The target is a type II toxin-antitoxin system RelE/ParE family toxin from Verrucomicrobiota.

Target sequence: MREIVFYESDLGNKPVEEFLDNLDPAPRAKVVRTLELLRAQHIVPSKFWQKLSGTNLWELRVEYAGNIYRLLAATAKGNRVILVHGFQKKSQKTPRQDMEIAEQRQKGYLQTHGYL

Starting nanobody, numbered sequentially along the chain: QVQLVESGGGSVQAGGSLRLSCAASGQTFTIQALGWFRQAPGKEREGVAALQKLVEKTYYADSVKGRFTVSLDNAKNTVYLQMNSLKPEDTALYYCAAALSFSRIKLSPSAYDYWGQGTQVTVSA

Modelled complex:
């Protein structure tokens, strides 16, 4: 069983919550339902939840009506899953940019909470 | 569409306890938070307690901390408010509310999208 945590910046910004709030209700609901599955189930199908090769990040991948919604996450002790970045496949940002944003937030979270 | 139905209100002497229930129905999978609000005659509606579903985080007004507890039964889609050590100042119409968004989920009425009809709580001295 995992604990889902939304990343919050030092200035109080909540980028993943804002990302979810900007989705239409139906895709938002599917992303949230998939997060509930991640929270409750020990084994989650790899099509929804994968570790990203060459990184310390995981990705939740949710498909709705031909669109792909992605949440990047860091893991921490206590079975915590820290959601650090959200984006859609047709985003203006490149995958590298999204990875860098997520890694920067992961670093910030771990420094504030003092461990890996 | 979400419908909310409160129950459990009533009259009690100061120092007593009551437990309010709020059953959610309809598209309950869209609910991100559930909250309790109250309104006394001639006063504005104020937040009492709230719970974020996904992260199971709770919020309380200062006036009720340590006396009131909000909880959720996910299987029944029912949120509860346990009210202990009741005071005459707690007398009000108590409302259940549901929010569909994550941002600004706290004790602000403007953050909530669906409302119940309310249940009366009366605390006599």
């Amino acid at each position: 069983m995992r604990e889902i945590v939304f990343y919050e910046s030092d200035l109080g910004n909540k980028p993943v919550e804002e990302f979810l709030d900007n989705l239409d209700p139906a895709p938002r609901a599917k992303v949230v339902r998939t997060l509930e599955l991640l929270r409750a189930q020990h084994i989650v199908p790899s099509k929804f939840w994968q570790k990203l090769s060459g990184t310390n990040l995981w990705e939740l991948r949710v498909e709705y009506a031909g669109n792909i919604y992605r949440l990047l996450a860091a893991t921490a002790k206590g079975n915590r899953v820290i959601l650090v970045h959200g984006f859609q496949k047709k985003s203006q940002k490149t995958p590298r940019q999204d990875m860098e944003i997520a890694e920067q937030r992961q670093k910030g979270y771990l420094q504030t909470h003092g461990y890996l | 569409q979400v419908q909310l139905v409160e129950s459990g209100g009533g009259s009690v002497q100061a120092g007593g306890s009551l437990r309010l229930s709020c059953a959610a129905s309809g598209q309950t999978f869209t609910i991100q938070a559930l909250g309790w609000f109250r309104q006394a005659p001639g006063k504005e509606r104020e937040g009492v307690a709230a719970l974020q579903k996904l992260v199971e985080k709770t919020y309380y007004a200062d006036s009720v901390k340590g006396r009131f507890t909000v909880s959720l039964d996910n299987a029944k889609n029912t949120v509860y408010l346990q009210m202990n050590s009741l005071k005459p100042e707690d007398t009000a119409l108590y409302y259940c509310a549901a929010a569909l968004s994550f941002s600004r989920i706290k004790l602000s009425p403007s953050a909530y999208d669906y409302w119940g009809q309310g249940t009366q709580v009366t605390v006599s001295a």

Every structure and outcome here is a computed prediction, not a laboratory measurement.

## Step 1: Position 101

The first substitution changes serine 101 to aspartate in the binder's CDR3 loop, where the serine only grazes target Asp21. The variant underperforms the starting design by a wide margin in silico. No reliable pose emerges, probably because the new carboxylate is repelled by that of Asp21. The starting design remains the parent, the best design so far.

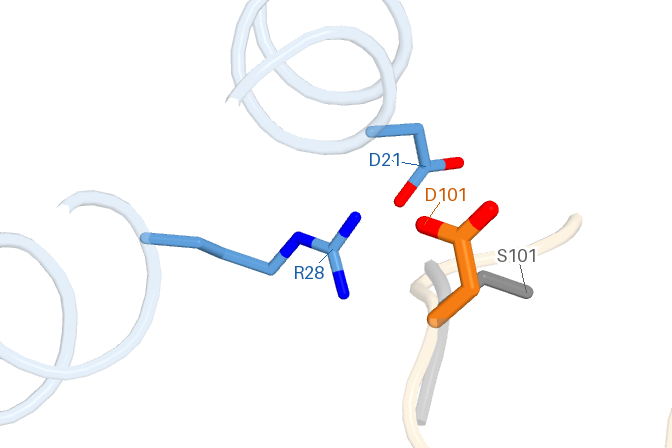
Serine 101 to aspartate, overlaid on the parent's pose near target Asp21 and Arg28, with the old side chain gray, the new one orange and target residues blue. Dashes in these pictures mark polar contacts in a single prediction; the text goes by what most predictions agree on, which may be fewer bonds.

## Step 2: Position 29

In CDR1, phenylalanine 29 to valine shrinks a side chain that rests against target Ala29. The change is predicted to be harmless but no help, so the parent stays. Valine still reaches Ala29, while binder Leu54 picks up target Glu36 and binder Val55 picks up target Ile4. This contact apparently does not need an aromatic ring.

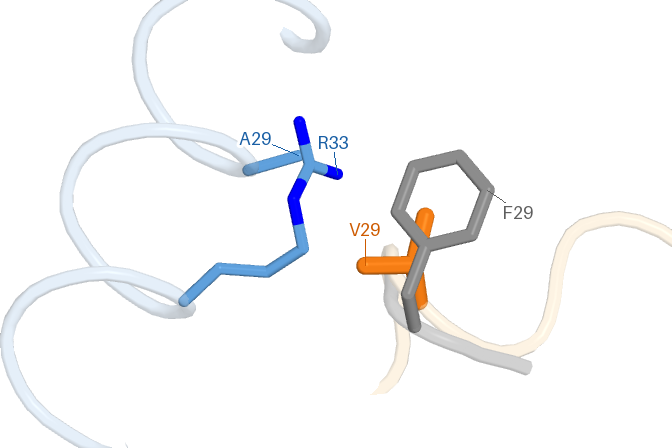
Phenylalanine 29 to valine, beside target Ala29 and Arg33.

## Step 3: Positions 100 to 103

CDR3 takes four substitutions: leucine 100 to serine, serine 101 to glycine, phenylalanine 102 to glutamate and serine 103 to lysine. In the parent, the Leu100 backbone hydrogen-bonds to target Arg28, and Ser101 brushes target Asp21. Phe102 lies against the target's Phe6, Glu17, Leu20 and Val32, and both it and Ser103 hydrogen-bond to Asp21.

The predicted effect is strongly negative, and the set is discarded. The complex has no dependable pose. Placing glutamate among hydrophobic and acidic neighbours is a plausible cause, though no single substitution can be blamed.

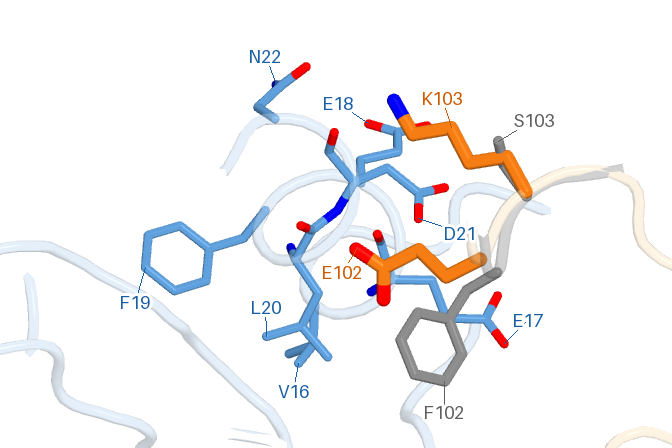
Phenylalanine 102 to glutamate and serine 103 to lysine, overlaid on the parent's pose near target Glu17, Leu20 and Asp21.

## Step 4: Position 33

Alanine 33 to valine enlarges a CDR1 residue that has no consistent contact with the target. This variant outperforms the parent in silico and replaces it.

Val33 makes no consistent contact either. Elsewhere, binder Val55 gains target Ile4, binder Ser103 loses a hydrogen bond to Asp21, and the binder's Lys57 and Lys106 approach the like-charged target Lys14. These mixed shifts do not explain the gain; valine may help position the loops.

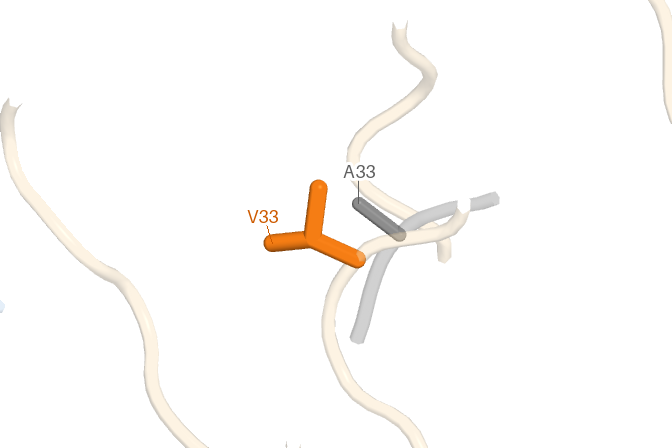
Alanine 33 to valine, with no target residue near enough to draw.

## Step 5: Position 32

Glutamine 32 to asparagine shortens a CDR1 side chain that leans on target Arg28 and Val32. The substitution is predicted to strengthen binding and is carried forward. Asparagine keeps the amide but only skims those residues. Less contact is favored here, perhaps because the longer glutamine crowds the target helix.

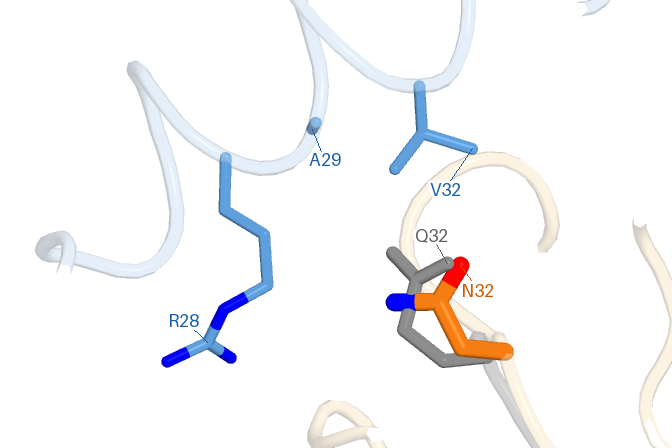
Glutamine 32 to asparagine, facing target Arg28, Ala29 and Val32.

## Step 6: Positions 30, 32, 54 and 102

This step combines threonine 30 to serine, asparagine 32 to aspartate, leucine 54 to proline and phenylalanine 102 to leucine. Thr30 lightly touches target Ala29, as Asn32 does target Arg28 and Val32. Leu54, in CDR2, nestles against the target's Phe6, Leu35 and Glu36, with a backbone hydrogen bond to Arg39. Phe102 retains its contacts around target Phe6 and Leu20.

Together they are predicted to be very harmful, and the parent is kept. No convincing pose is found. Proline could disrupt both the shape and the packing of CDR2, but its effect cannot be separated from the others.

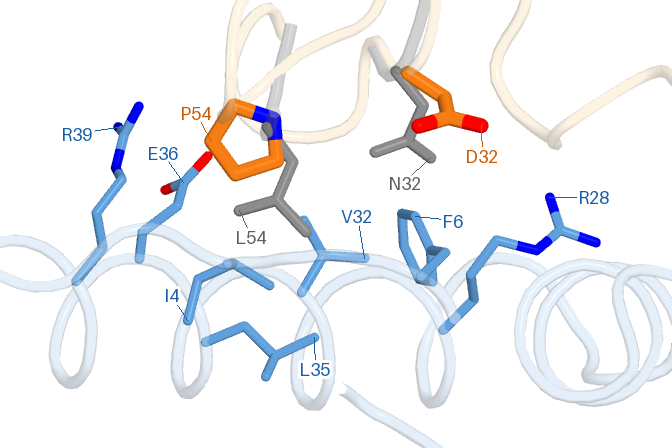
Leucine 54 to proline and asparagine 32 to aspartate, overlaid on the parent's pose near target Phe6, Arg28, Leu35 and Arg39.

## Step 7: Position 55

Valine 55 to tryptophan alters a CDR2 residue that sits on Ile4 and Phe6 of a target strand. Binding is predicted to weaken sharply, so valine stays. The variant cannot be placed with confidence. Although this surface is hydrophobic, there is probably too little room for an indole ring.

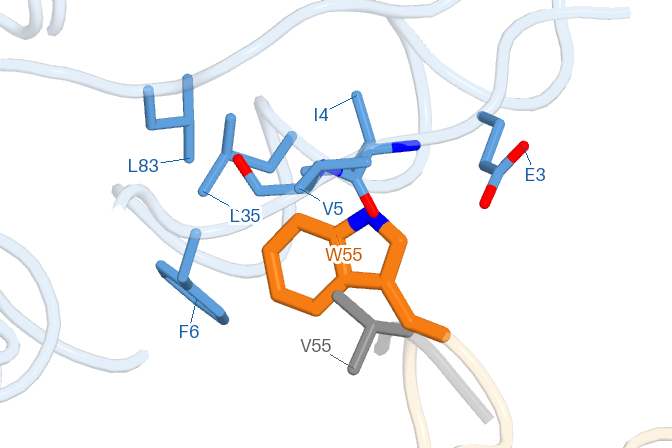
Valine 55 to tryptophan, overlaid on the parent's pose near target Ile4, Val5 and Phe6.

## Step 8: Position 55

Valine 55 to threonine swaps a methyl for a hydroxyl at the same contact with target Ile4 and Phe6. The predicted effect is positive, making this the new parent. Threonine keeps both contacts, and binder Leu54 now reaches Ile4 too. A similar branched shape likely preserves the fit, while the hydroxyl may suit a partly exposed site.

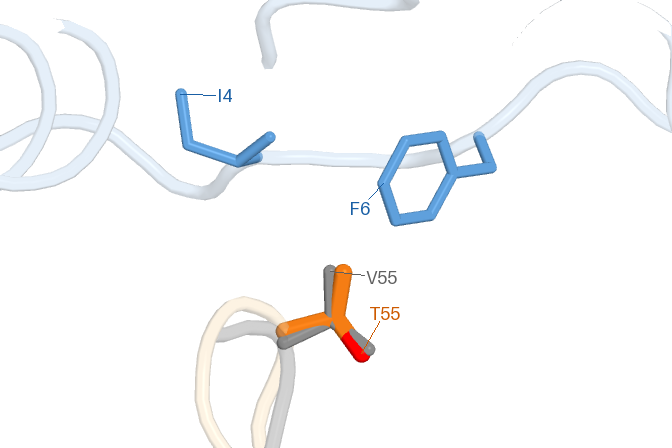
Valine 55 to threonine, against target Ile4 and Phe6.

## Step 9: Positions 56, 99, 101 and 102

Here the substitutions are glutamate 56 to arginine, alanine 99 to glycine, serine 101 to phenylalanine and phenylalanine 102 to leucine. Glu56 forms a salt bridge with target Arg39, Ala99 has no stable target contact, and Ser101 grazes target Asp21 and Arg28. Phe102 contacts the target's Phe6, Glu17, Leu20 and Val32. The combination outperforms the parent in silico, and all four are carried forward.

Arg56 forms a salt bridge with target Glu36 and lies against Arg39 despite their like charges. Gly99 remains out of contact, while Phe101 settles onto Asp21 and Arg28. Leu102 gives up target Val32 but keeps its other packing and the backbone hydrogen bond to Asp21. The added packing and new charge pairing may both contribute, but neither is isolated. Leu102, also present in step 6, can evidently be accommodated.

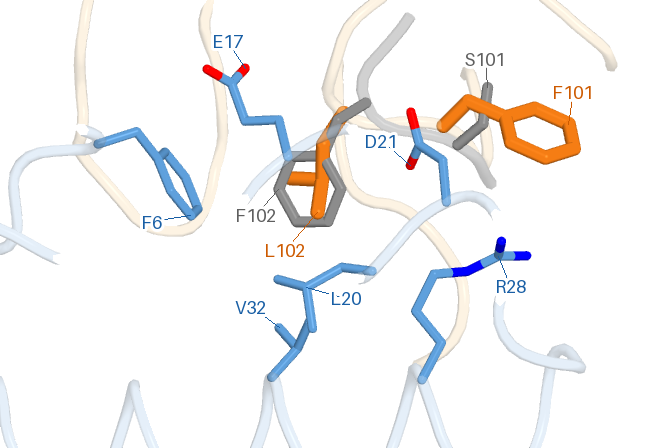
Phenylalanine 102 to leucine and serine 101 to phenylalanine, among target Phe6, Leu20, Asp21 and Arg28.

## Step 10: Position 101

Phenylalanine 101 to tyrosine adds a hydroxyl to the ring lying on target Asp21 and Arg28. Predicted binding is essentially unchanged, and the parent stands. Tyrosine makes the same contacts, suggesting that the shared ring does the work and the hydroxyl adds little.

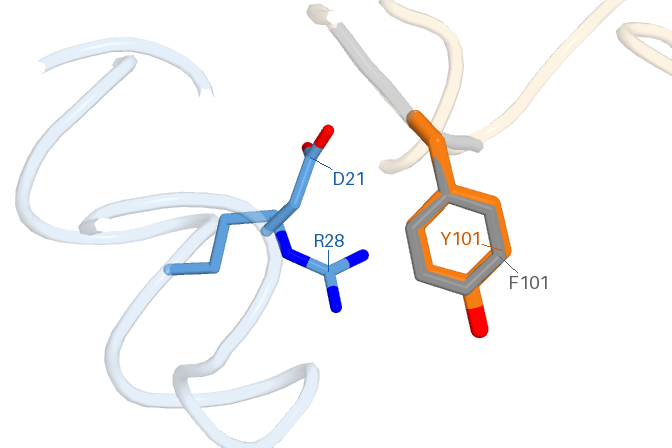
Phenylalanine 101 to tyrosine, against target Asp21 and Arg28.

## Step 11: Position 55

Threonine 55 to alanine trims a side chain that, in the current parent, rests on target Phe6. The variant underperforms in silico and is dropped.

Alanine still touches Phe6. Binder Lys57 gains a salt bridge with target Glu8 and binder Lys106 moves away from Lys14, but Arg56 loses its packing with target Arg39. With tryptophan also disfavored, position 55 seems to need a modest, branched side chain that fills the space without crowding it.

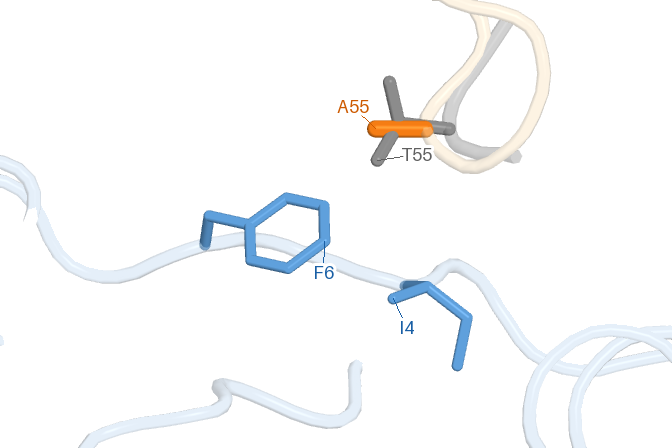
Threonine 55 to alanine, beside target Ile4 and Phe6.

## Step 12: Position 54

Leucine 54 to serine replaces the side chain nestled among the target's Ile4, Phe6, Leu35 and Glu36. The change is predicted to weaken binding severely, so leucine remains. No trustworthy pose results. Small, polar serine probably cannot cover this largely hydrophobic patch, which points to Leu54 as an anchor.

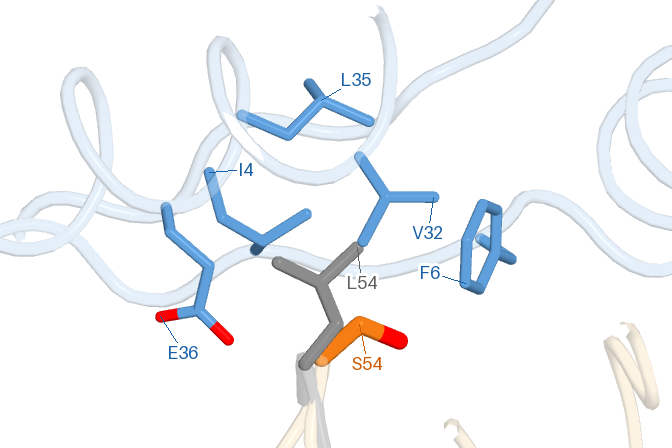
Leucine 54 to serine, overlaid on the parent's pose near target Ile4, Phe6, Leu35 and Glu36.

## Step 13: Position 29

Phenylalanine 29 to arginine puts a charge in place of the ring touching target Ala29. The predicted effect is neutral, and the parent is retained. Arginine lies against target Arg33 instead, where packing may offset repulsion. Since valine is also tolerated, this binder position appears undemanding.

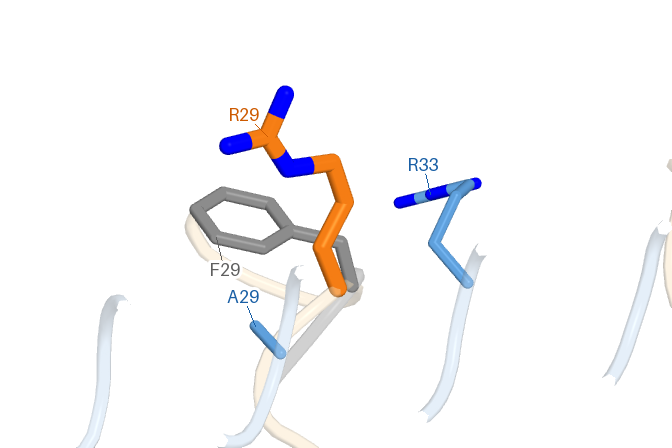
Phenylalanine 29 to arginine, near target Ala29 and Arg33.

## Step 14: Position 52

Glutamine 52 to lysine changes a CDR2 residue that contacts target Phe6 and hydrogen-bonds to target Glu17. This variant underperforms badly in silico and is set aside.

Lysine forms a salt bridge with Glu17 but loses Phe6. Binder Leu102 also loses Phe6, and binder Leu54 loses Ile4. The likely lesson is that a salt bridge cannot pay for disturbing the hydrophobic centre of the interface.

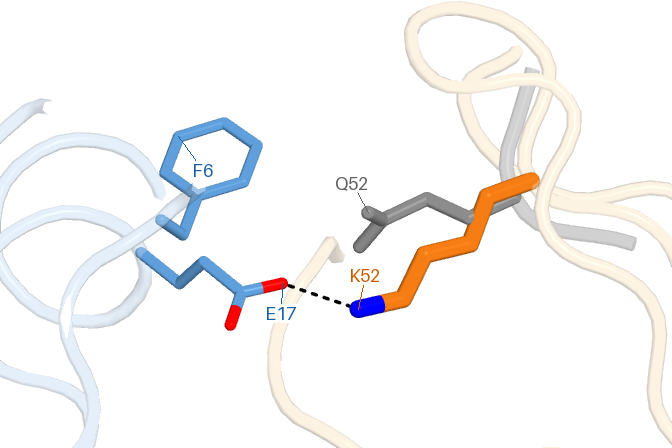
Glutamine 52 to lysine, beside target Phe6 and Glu17.

## Step 15: Position 54

Leucine 54 to isoleucine moves the branch point of the side chain touching target Ile4, Phe6, Leu35 and Glu36. It is predicted to be harmless, though without benefit, and the parent stays. Isoleucine keeps all but Ile4, and binder Arg56 no longer lies against target Arg39. Read alongside serine, this suggests that hydrophobic bulk matters more than exact shape.

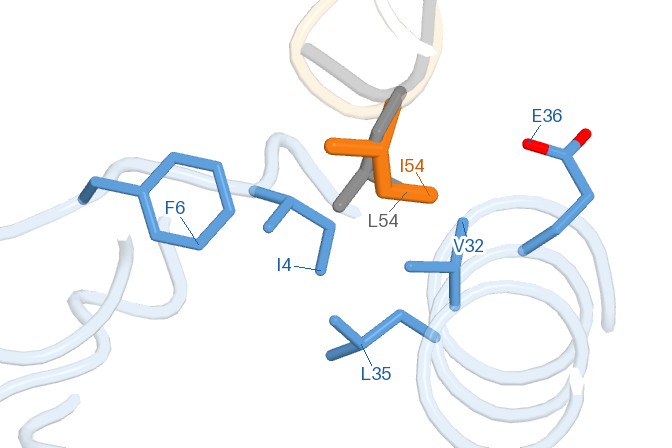
Leucine 54 to isoleucine, among target Ile4, Phe6, Leu35 and Glu36.

## Step 16: Position 103

Serine 103 to asparagine lengthens a CDR3 residue that touches target Glu17 and hydrogen-bonds to Asp21 through both backbone and side chain. Predicted binding hardly moves, so serine is kept. Asparagine retains Glu17 and the backbone bond and adds contact with target Lys14. The side-chain bond to Asp21 disappears, as does the bond from binder Gln52 to Glu17, so gains and losses may cancel.

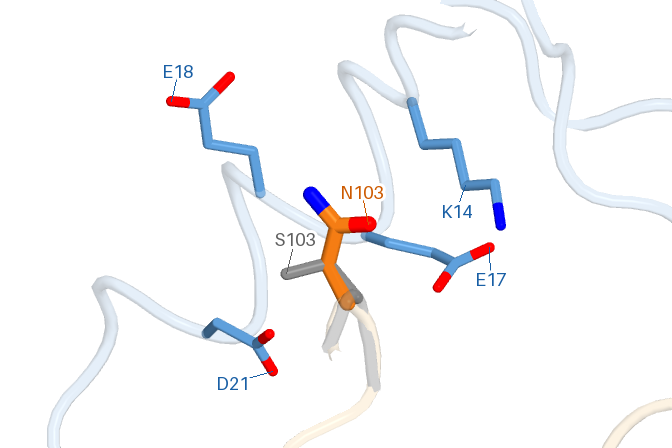
Serine 103 to asparagine, near target Lys14, Glu17 and Asp21.

## The resulting design

The best design is the parent established in step 9: QVQLVESGGGSVQAGGSLRLSCAASGQTFTINVLGWFRQAPGKEREGVAALQKLTRKTYYADSVKGRFTVSLDNAKNTVYLQMNSLKPEDTALYYCAAGLFLSRIKLSPSAYDYWGQGTQVTVSA

It differs from the start at Asn32, Val33, Thr55, Arg56, Gly99, Phe101 and Leu102. It far outperforms the starting nanobody in silico, and its interface is predicted with confidence.

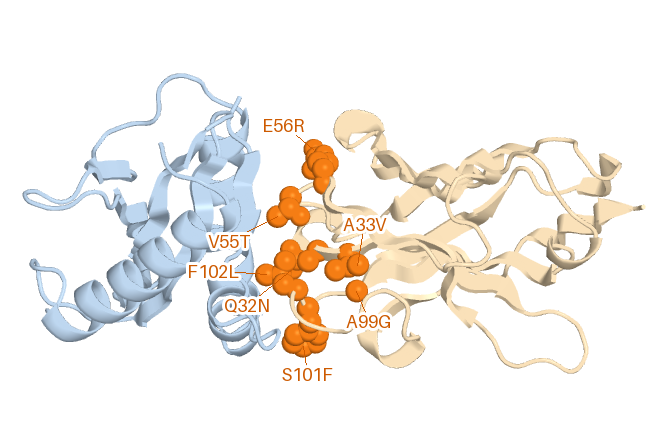
The whole final complex, with the target pale blue, the binder pale orange and side chains that differ from the start as orange spheres.

The predictions favor a binder that covers the hydrophobic surface around target Phe6, including Ile4, Leu20 and Leu35. That calls for leucine or isoleucine at binder position 54, a small branched residue at 55, preferably threonine, and a hydrophobic residue such as leucine or phenylalanine at 102. Neutral Gln52 fits alongside them, reaching both Phe6 and Glu17.

Around this centre, the favored designs hydrogen-bond to target Asp21 through the backbone at 102 and 103. They also place an aromatic ring at 101 over Asp21 and Arg28, and pair Arg56 with target Glu36, although these two features were gained only as part of a group. In CDR1, asparagine at 32 and valine at 33 are preferred, while position 29 is permissive.

The predictions argue against aspartate at 101, lysine at 52, serine at 54, and a side chain as large as tryptophan or as small as alanine at 55. Glutamate at 102 and proline at 54 are also suspect, though each appears only among other substitutions.